# Mutating a minibinder against a Streptomyces DUF4145 protein

The surface this binder covers is mostly helical, with nonpolar side chains along the helices and charged ones around the edges and on nearby loops. It belongs to a DUF4145 domain-containing protein from Streptomyces, and the sequence shown may be just one domain of it.

Target: MKQLDIARRRAQPNRLIEVRHVALGLRDDLVAGWVESVVELVHADTYSDYLEMADGLLAKGYKDAAAVITGTSLEVHVRALCVKSGVATAVAGKPKKADTMNADLKKAGVYDGLQQKQVTAWMDLRNKAAHGNYGDYDEHQVRLFIDGVQAFLMKYPA

Starting binder: DDEFADLTDEELEDLIEAARALIREGTERLAAVARAMEDDDDADEEEVDRREARYMGIIRIANIILYRAERELERRQ

Predicted starting complex, target first:
């Protein structure tokens, strides 16, 4: 509870029982307004490296969460590389798909065809995770995915 | 920090269950954003960014709670 309501802790230190009841209902009521309140409080107080979070989740056996988070981080970075390099991220106000941005970055010379193929392979792993095909990859592949994307972000800063 | 120490074992187990559910649901919602971007050419870029940040934040909070509650139960063993 106190960790669910980190900012509320400042004003109401012993509200854990009530937040526990709300937390227990969250798996059924994720769209409830109090979930958004918790997210807003965390955003106001904390920024984090999402790849570090993915690494911690993988270590706890949550490989699927780690894969989805890593893939999201990759796509956000690919989009940022497009912006930095003057490659459009949208056509007629509609965001480009990840594969299109990847190809455009290679075409623009931001990285070569070998790097494009690696990004494609990472996006394929992300797509497996996003579609619930959890048996199509294992923890070792997710470890390589996280480490590879971390290195990619360092090599191609946005 | 010390507020997890004030909880009973049953309360800690309830928090662990809730945190696991939040990680699962947040991951599924984040995956749905990824699927929508793959399949929906009309997605609004700002809305996608907002949804990604929201679900990443939910998973982060749930992960902190899970870690702290599990650590406290282990300390009691």
């Amino acid at each position: 509870m106190k960790q669910l309501d980190i900012a509320r802790r400042r004003a109401q230190p012993n509200r854990l029982i009530e937040v526990r009841h709300v937390a227990l209902g969250l798996r059924d009521d994720l769209v409830a307004g109090w979930v958004e309140s918790v997210v807003e409080l965390v955003h106001a107080d904390t920024y984090s490296d999402y790849l570090e979070m993915a690494d911690g989740l993988l270590a706890k056996g949550y490989k699927d969460a780690a894969a989805v988070i890593t893939g999201t981080s990759l796509e956000v970075h690919v989009r940022a590389l497009c912006v930095k390099s003057g490659v459009a991220t949208a056509v007629a106000g509609k965001p480009k798909k990840a594969d299109t941005m990847n190809a455009d970055l290679k075409k623009a010379g931001v990285y070569d065809g070998l790097q494009q193929k690696q990004v494609t392979a990472w996006m394929d792993l992300r797509n497996k995770a996003a579609h619930g095909n959890y048996g199509d990859y294992d923890e070792h592949q997710v470890r390589l995915f996280i480490d590879g994307v971390q290195a990619f972000l360092m090599k191609y800063p946005a | 920090d010390d507020e997890f120490a004030d909880l009973t074992d049953e309360e800690l187990e309830d928090l662990i269950e809730a945190a696991r559910a939040l990680i699962r649901e947040g991951t599924e919602r984040l995956a749905a954003v990824a699927r929508a971007m793959e399949d929906d050419d009309d997605a609004d870029e700002e809305e996608v960014d907002r949804r990604e940040a929201r679900y990443m934040g939910i998973i982060r909070i749930a992960n902190i709670i899970l870690y702290r509650a599990e650590r406290e139960l282990e300390r009691r063993q």

The binder has 77 residues and lays its second and third helices against the target. Each round mutates the best design so far, called the parent. All structures and binding changes are a model's predictions, not laboratory measurements.

## Round 1

Binder Arg60 goes to Lys and Asn63 to Phe, both in helix 3. The arginine rests on target Ser48 and Met53, the asparagine on target Leu57. By the model, the mutant is far more likely to bind, and it becomes the parent.

Binder Lys60 lies against target Tyr50 and Met53, while Phe63 spreads over target Met53, Gly56, Leu57 and Lys60. A ring plausibly fills the space above the glycine better than a small amide, though neither mutation is tested alone.

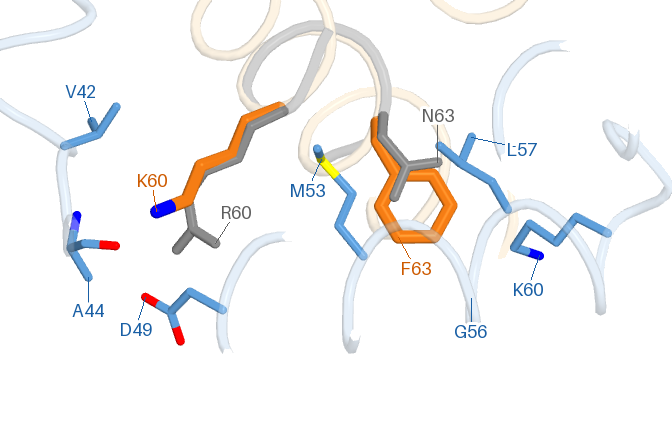
Binder Arg60 to Lys and Asn63 to Phe near target Met53, Gly56, Leu57 and Lys60, with old side chains gray, new ones orange and target residues blue. Dashes in these pictures mark polar contacts in a single prediction; the description keeps to bonds found in a majority of the models.

## Round 2

The binder takes Glu11 to Tyr in helix 2 and Gly57 to Ile in helix 3. The glutamate has no steady target partner, and the glycine grazes target Tyr50. The model finds binding less likely, so the parent stays.

Neither larger residue adds a contact, and binder Ile58 loses target Val35. Added bulk at position 57 may disturb its neighbor.

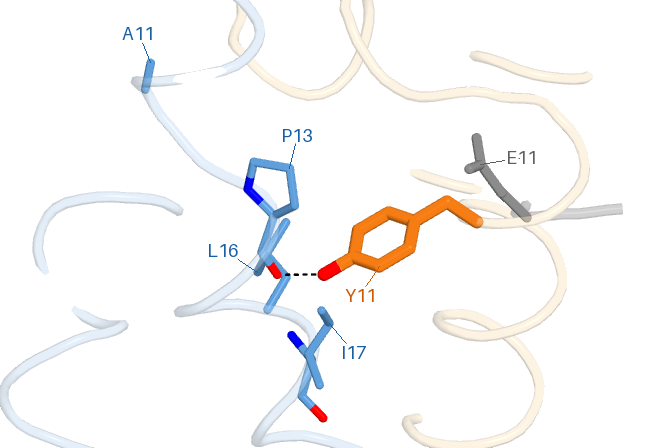
Binder Glu11 to Tyr, with target Ala11, Pro13, Leu16 and Ile17.

## Round 3

Next come binder Glu11 to Asp and, in helix 3, Tyr55 to Phe. Neither original residue holds a steady contact with the target. The predicted chance of binding hardly moves, and the parent is kept.

The replacements also stay clear, which fits conservative changes away from the interface.

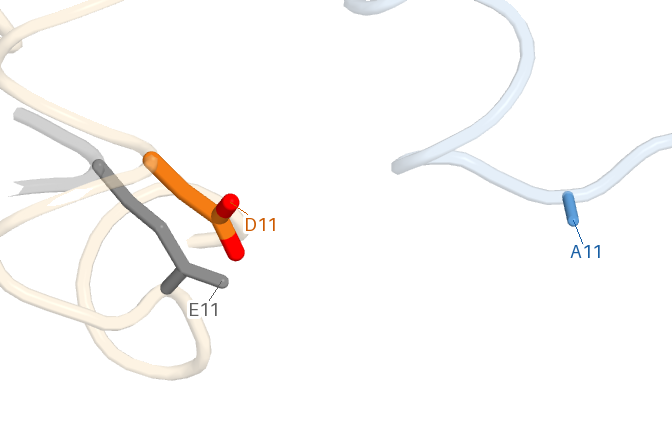
Binder Glu11 to Asp, with target Ala11.

## Round 4

Binder Arg20, in helix 2, hydrogen bonds to target Tyr62 and is changed to Lys. The model rates the mutant about as likely to bind as the parent, which remains.

Lysine only brushes the tyrosine, so the hydrogen bond appears dispensable.

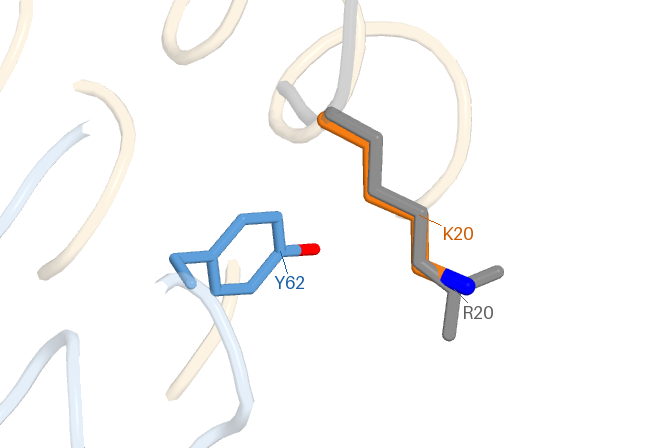
Binder Arg20 to Lys, with target Tyr62.

## Round 5

This round pairs binder Asp40 to Tyr with Lys60 to Trp. Asp40 sits in the loop between helices 2 and 3 without a steady partner, while Lys60 packs against target Tyr50 and Met53. Binding becomes less likely in the model, and both mutations are dropped.

Tyr40 reaches target Lys97, Trp60 meets target Leu4, Val42, Asp49 and Met53, and the binder shifts. The indole may be too bulky for the original fit, although the tyrosine could also contribute.

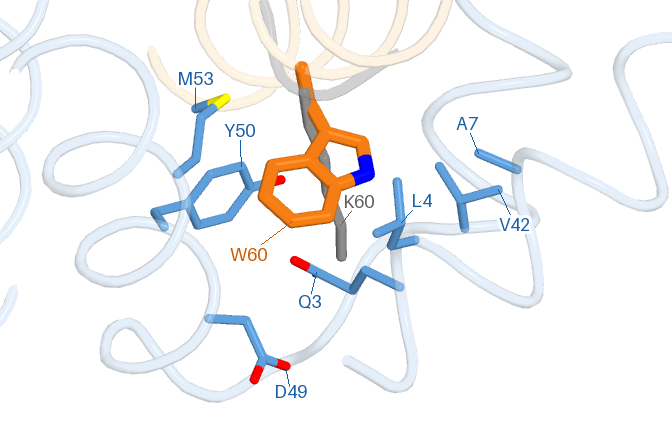
Binder Lys60 to Trp, with target Leu4, Val42, Asp49, Tyr50 and Met53.

## Round 6

Helix 2 of the binder receives Asp14 to Tyr and Thr27 to Val. Asp14 forms a salt bridge with target Arg20, and Thr27 sits on target Ala65 and Val68. The model sees no real difference in the likelihood of binding, leaving the parent in place.

Tyr14 gives up the bridge, while Val27, close to threonine in shape, keeps the same partners. Binder Ala34 gains target Arg126, but binder Leu30 and Ile59 lose target Ile69, so the effects may cancel.

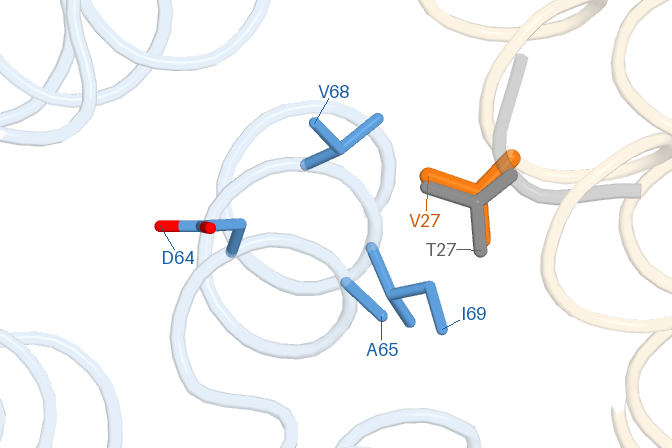
Binder Thr27 to Val, with target Asp64, Ala65, Val68 and Ile69.

## Round 7

The only mutation is binder Glu45 to Met, early in helix 3. The glutamate makes a salt bridge with target Arg79, hydrogen bonds to target Thr89 and leans on target Pro95. This design is more likely to bind, by the model, and takes over as parent.

Methionine trades the polar bonds for packing on Arg79 and Pro95. A flexible nonpolar chain probably suits the proline ring and the arginine's hydrocarbon stem, without the cost of stripping water from a charge. Elsewhere, binder Tyr55 gains a hydrogen bond to target Asp28 and binder Ile59 loses target Met53.

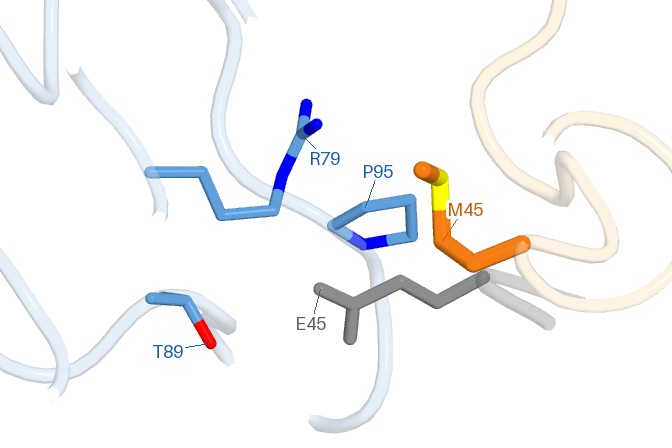
Binder Glu45 to Met, with target Arg79, Thr89 and Pro95.

## Round 8

Binder Leu30 goes to Ser in helix 2, and Arg68 to Trp in helix 3. The leucine nestles against target Val68 and Ile69, whereas the arginine skims target Val42. The model judges binding much less likely, and the parent stands.

Ser30 scarcely reaches target Val68 and Thr72, and Trp68 finds no steady partner. The binder moves, its Ala31 leaving target Val68 and its Arg29 leaving target Leu26 and Asp28. A small polar residue on a hydrophobic patch is the likelier cause, though it is not isolated.

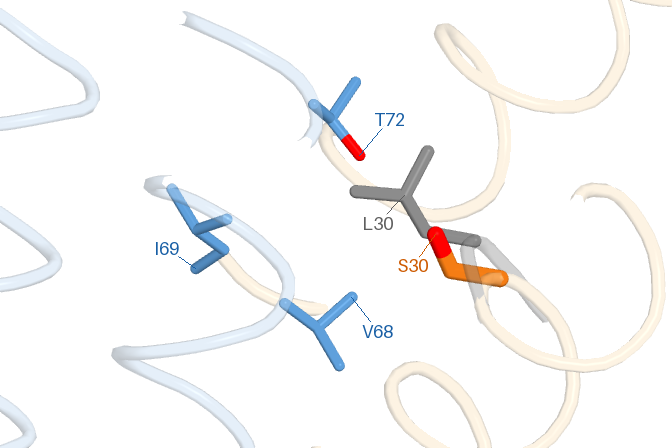
Binder Leu30 to Ser, with target Val68, Ile69 and Thr72.

## Round 9

Both mutations fall in binder helix 2: Ala19 to Leu and Arg29 to Pro. Ala19 has no regular target contact, while Arg29 lies on target Leu26 and forms a salt bridge with target Asp28. The modelled likelihood of binding falls sharply, so neither is kept.

Neither new residue engages the target. The binder shifts, and its helix 3 loses contacts with target Asp28 and Val31. Proline lacks the backbone NH that a helix needs and may distort this one, although Leu19 cannot be ruled out.

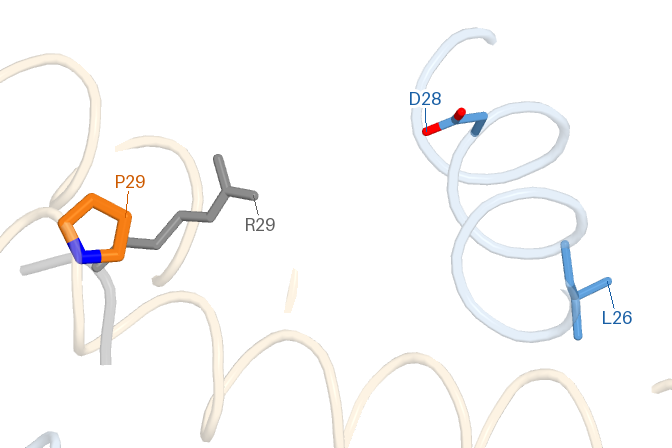
Binder Arg29 to Pro, with target Leu26 and Asp28.

## Round 10

Binder Ile64, which helix 3 presses against target Val42 and Ala44, is shortened to Val. By the model, binding is about equally likely, and the parent continues.

Valine meets target Tyr47 instead. Binder Ile65 replaces Ile61 on target Val38, and contacts with target Leu26 and Val31 lapse. The nonpolar packing seems able to rearrange at little cost.

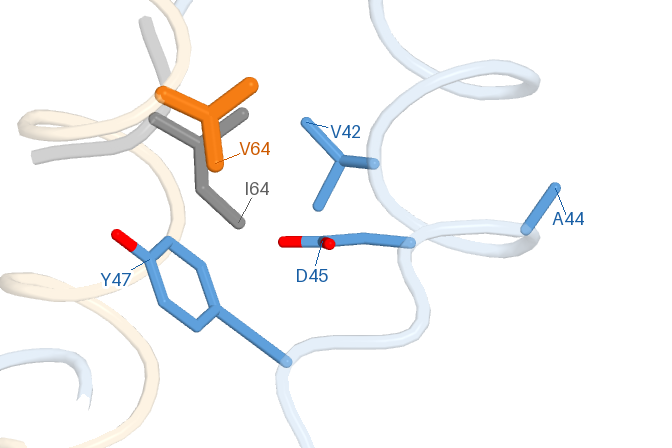
Binder Ile64 to Val, with target Val42, Ala44, Asp45 and Tyr47.

## Round 11

Binder Ala53 to Glu changes a helix 3 residue that lightly touches target Tyr50. The model puts the mutant level with the parent, which is retained.

The glutamate has no steady partner and probably faces solvent. Binder Lys60 picks up target Tyr47, while binder Tyr55 loses its hydrogen bond to target Asp28.

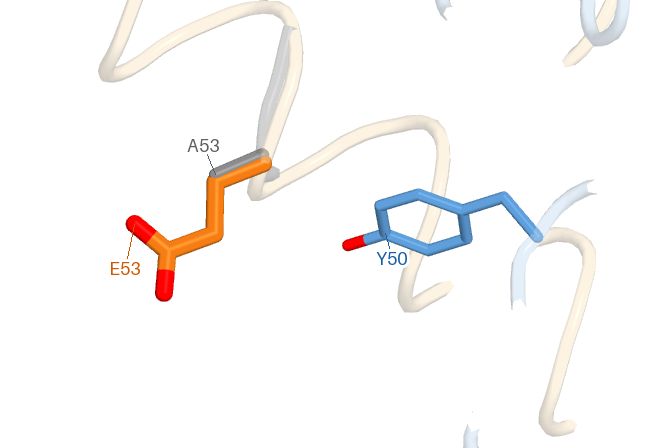
Binder Ala53 to Glu, with target Tyr50.

## Round 12

Late in helix 2, binder Glu38 becomes Trp. Its contact in the parent is a backbone hydrogen bond to target Lys97. The mutant comes out less likely to bind in the model and is set aside.

Tryptophan keeps that bond and adds packing on target Arg126, Asn127 and His131, but binder Arg54 loses target Val31 and binder Ile64 loses target Ala44. The large ring may fit awkwardly, though the contacts alone do not explain the decline.

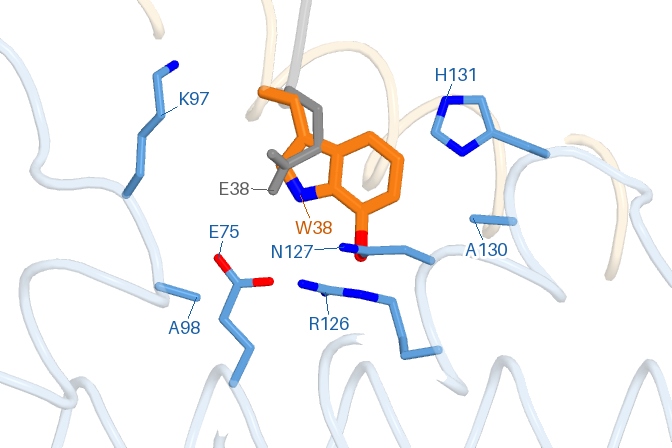
Binder Glu38 to Trp, with target Lys97, Arg126, Asn127 and His131.

## Round 13

Binder Glu38 goes to Ile, together with Tyr67 to Leu in helix 3. Glu38 has its backbone bond to target Lys97, and Tyr67 just reaches target Lys60. The model makes binding more likely, and this design is the new parent.

Ile38 keeps the backbone bond and packs against target Arg126, Asn127 and His131. Leu67 settles on target Lys60, and binder Asp39 gains a hydrogen bond to target His131. Trp38 had the same partners as Ile38, and the same contacts with target Val31 and Ala44 are lost. The difference may therefore lie in isoleucine's compact shape, in Leu67, or in both.

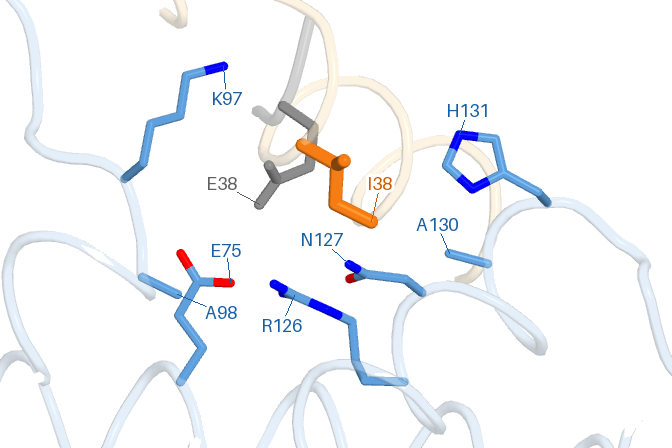
Binder Glu38 to Ile, with target Lys97, Arg126, Asn127 and His131.

## Round 14

Binder Asp14, which has no steady target contact in this parent, changes to Leu. The predicted odds of binding are essentially unchanged, and so is the choice of parent.

Leucine finds no partner either. The binder shifts, its Met37 gaining target Glu75 and its Leu22 losing target Ala23. Position 14 seems to contribute little.

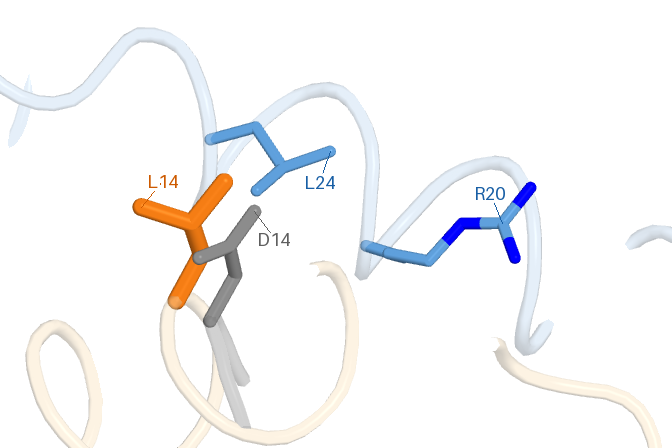
Binder Asp14 to Leu, with target Arg20 and Leu24.

## Round 15

Binder helix 3 takes Ile61 to Tyr and Arg68 to Leu. Ile61 rests on target Val39, and Arg68 is at the fringe of target Val42 and Asp45. The model finds the mutant neither more nor less likely to bind, so the parent holds.

In a shifted pose, Tyr61 grazes target Arg10, Ala11, Arg15 and Val19, and Leu68 packs against target Leu4 and Arg8. Binder Ile64 swaps target Val42 for Ala7, and binder Arg71 approaches target Arg8. That repulsion may offset the new packing.

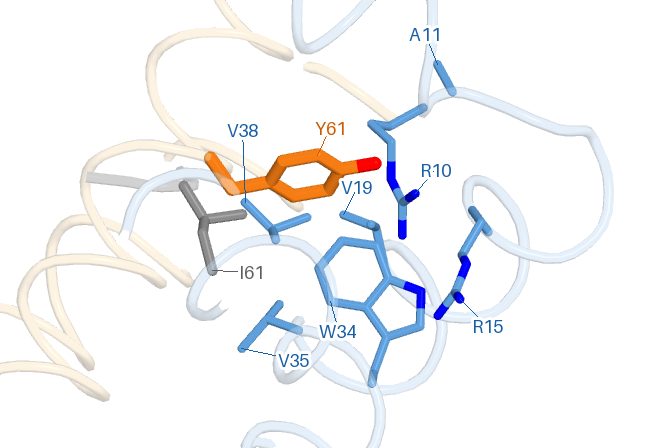
Binder Ile61 to Tyr, with target Arg10, Ala11, Arg15 and Val19.

## Round 16

The mutations are binder Ala31 to Leu in helix 2 and Arg54 to Pro in helix 3. Ala31 tucks against target Val68 and Ala130, while Arg54 brushes target Asp28. By the model, the result is less likely to bind, and it is not carried forward.

Leu31 meets target Val68, Ala129 and Tyr134, and Pro54 skims target Val35 and Val39. Binder Asp39 gains packing on target His131, but binder Leu30 loses target Ile69. Leucine may wedge the surfaces apart, or proline may disrupt helix 3.

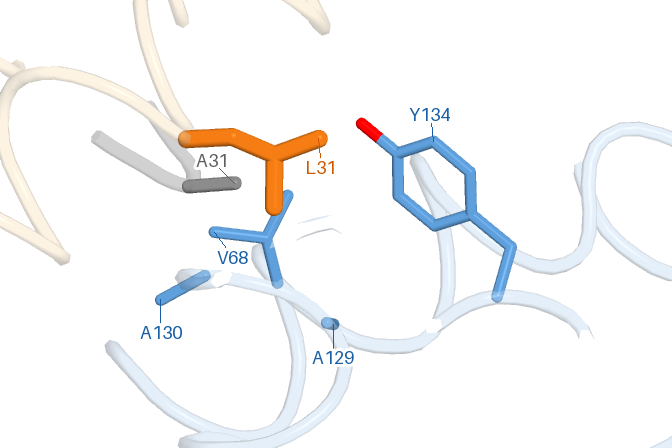
Binder Ala31 to Leu, with target Val68, Ala129, Ala130 and Tyr134.

## The best design and what the target favors

The best design comes from round 13 and carries Glu38 to Ile, Glu45 to Met, Arg60 to Lys, Asn63 to Phe and Tyr67 to Leu. The model is confident in its interface and rates it far more likely to bind than the start.

Final binder: DDEFADLTDEELEDLIEAARALIREGTERLAAVARAMIDDDDADMEEVDRREARYMGIIKIAFIILLRAERELERRQ

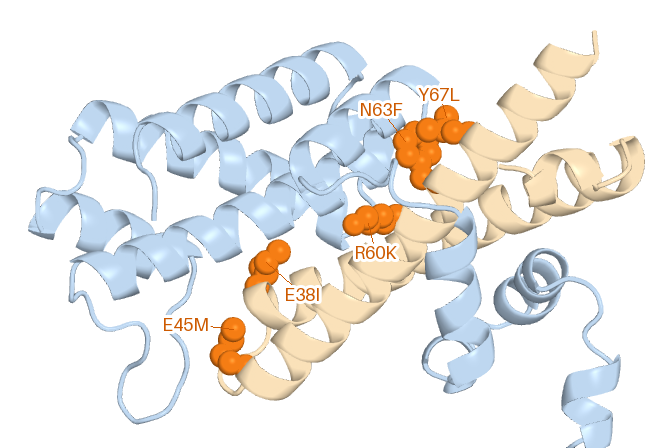
The whole final complex, with the target pale blue, the binder pale orange and side chains that differ from the start as orange spheres.

The predictions favor a nonpolar center, with binder Leu30, Met56 and Ile59 covering target Ile69, and Leu30 and a small Ala31 on target Val68. They favor an aromatic ring at binder position 63, over target Gly56 and Leu57, paired with Lys60 on target Met53.

At the rim, moderately sized nonpolar residues do well against charged side chains: binder Met45 on target Arg79 and Pro95, Ile38 by target Arg126 and His131, and Leu67 on target Lys60. Only Met45 shows its benefit alone. Polar contacts remain nearby, from binder Arg35 to the target Ala130 backbone, binder Asp41 to target Lys97 and binder Glu70 to target Lys60.

The model disfavors tryptophan at binder position 38. Paired mutations also argue, less directly, against serine at 30, added bulk at 31, 57 or 60, and proline within either contacting helix.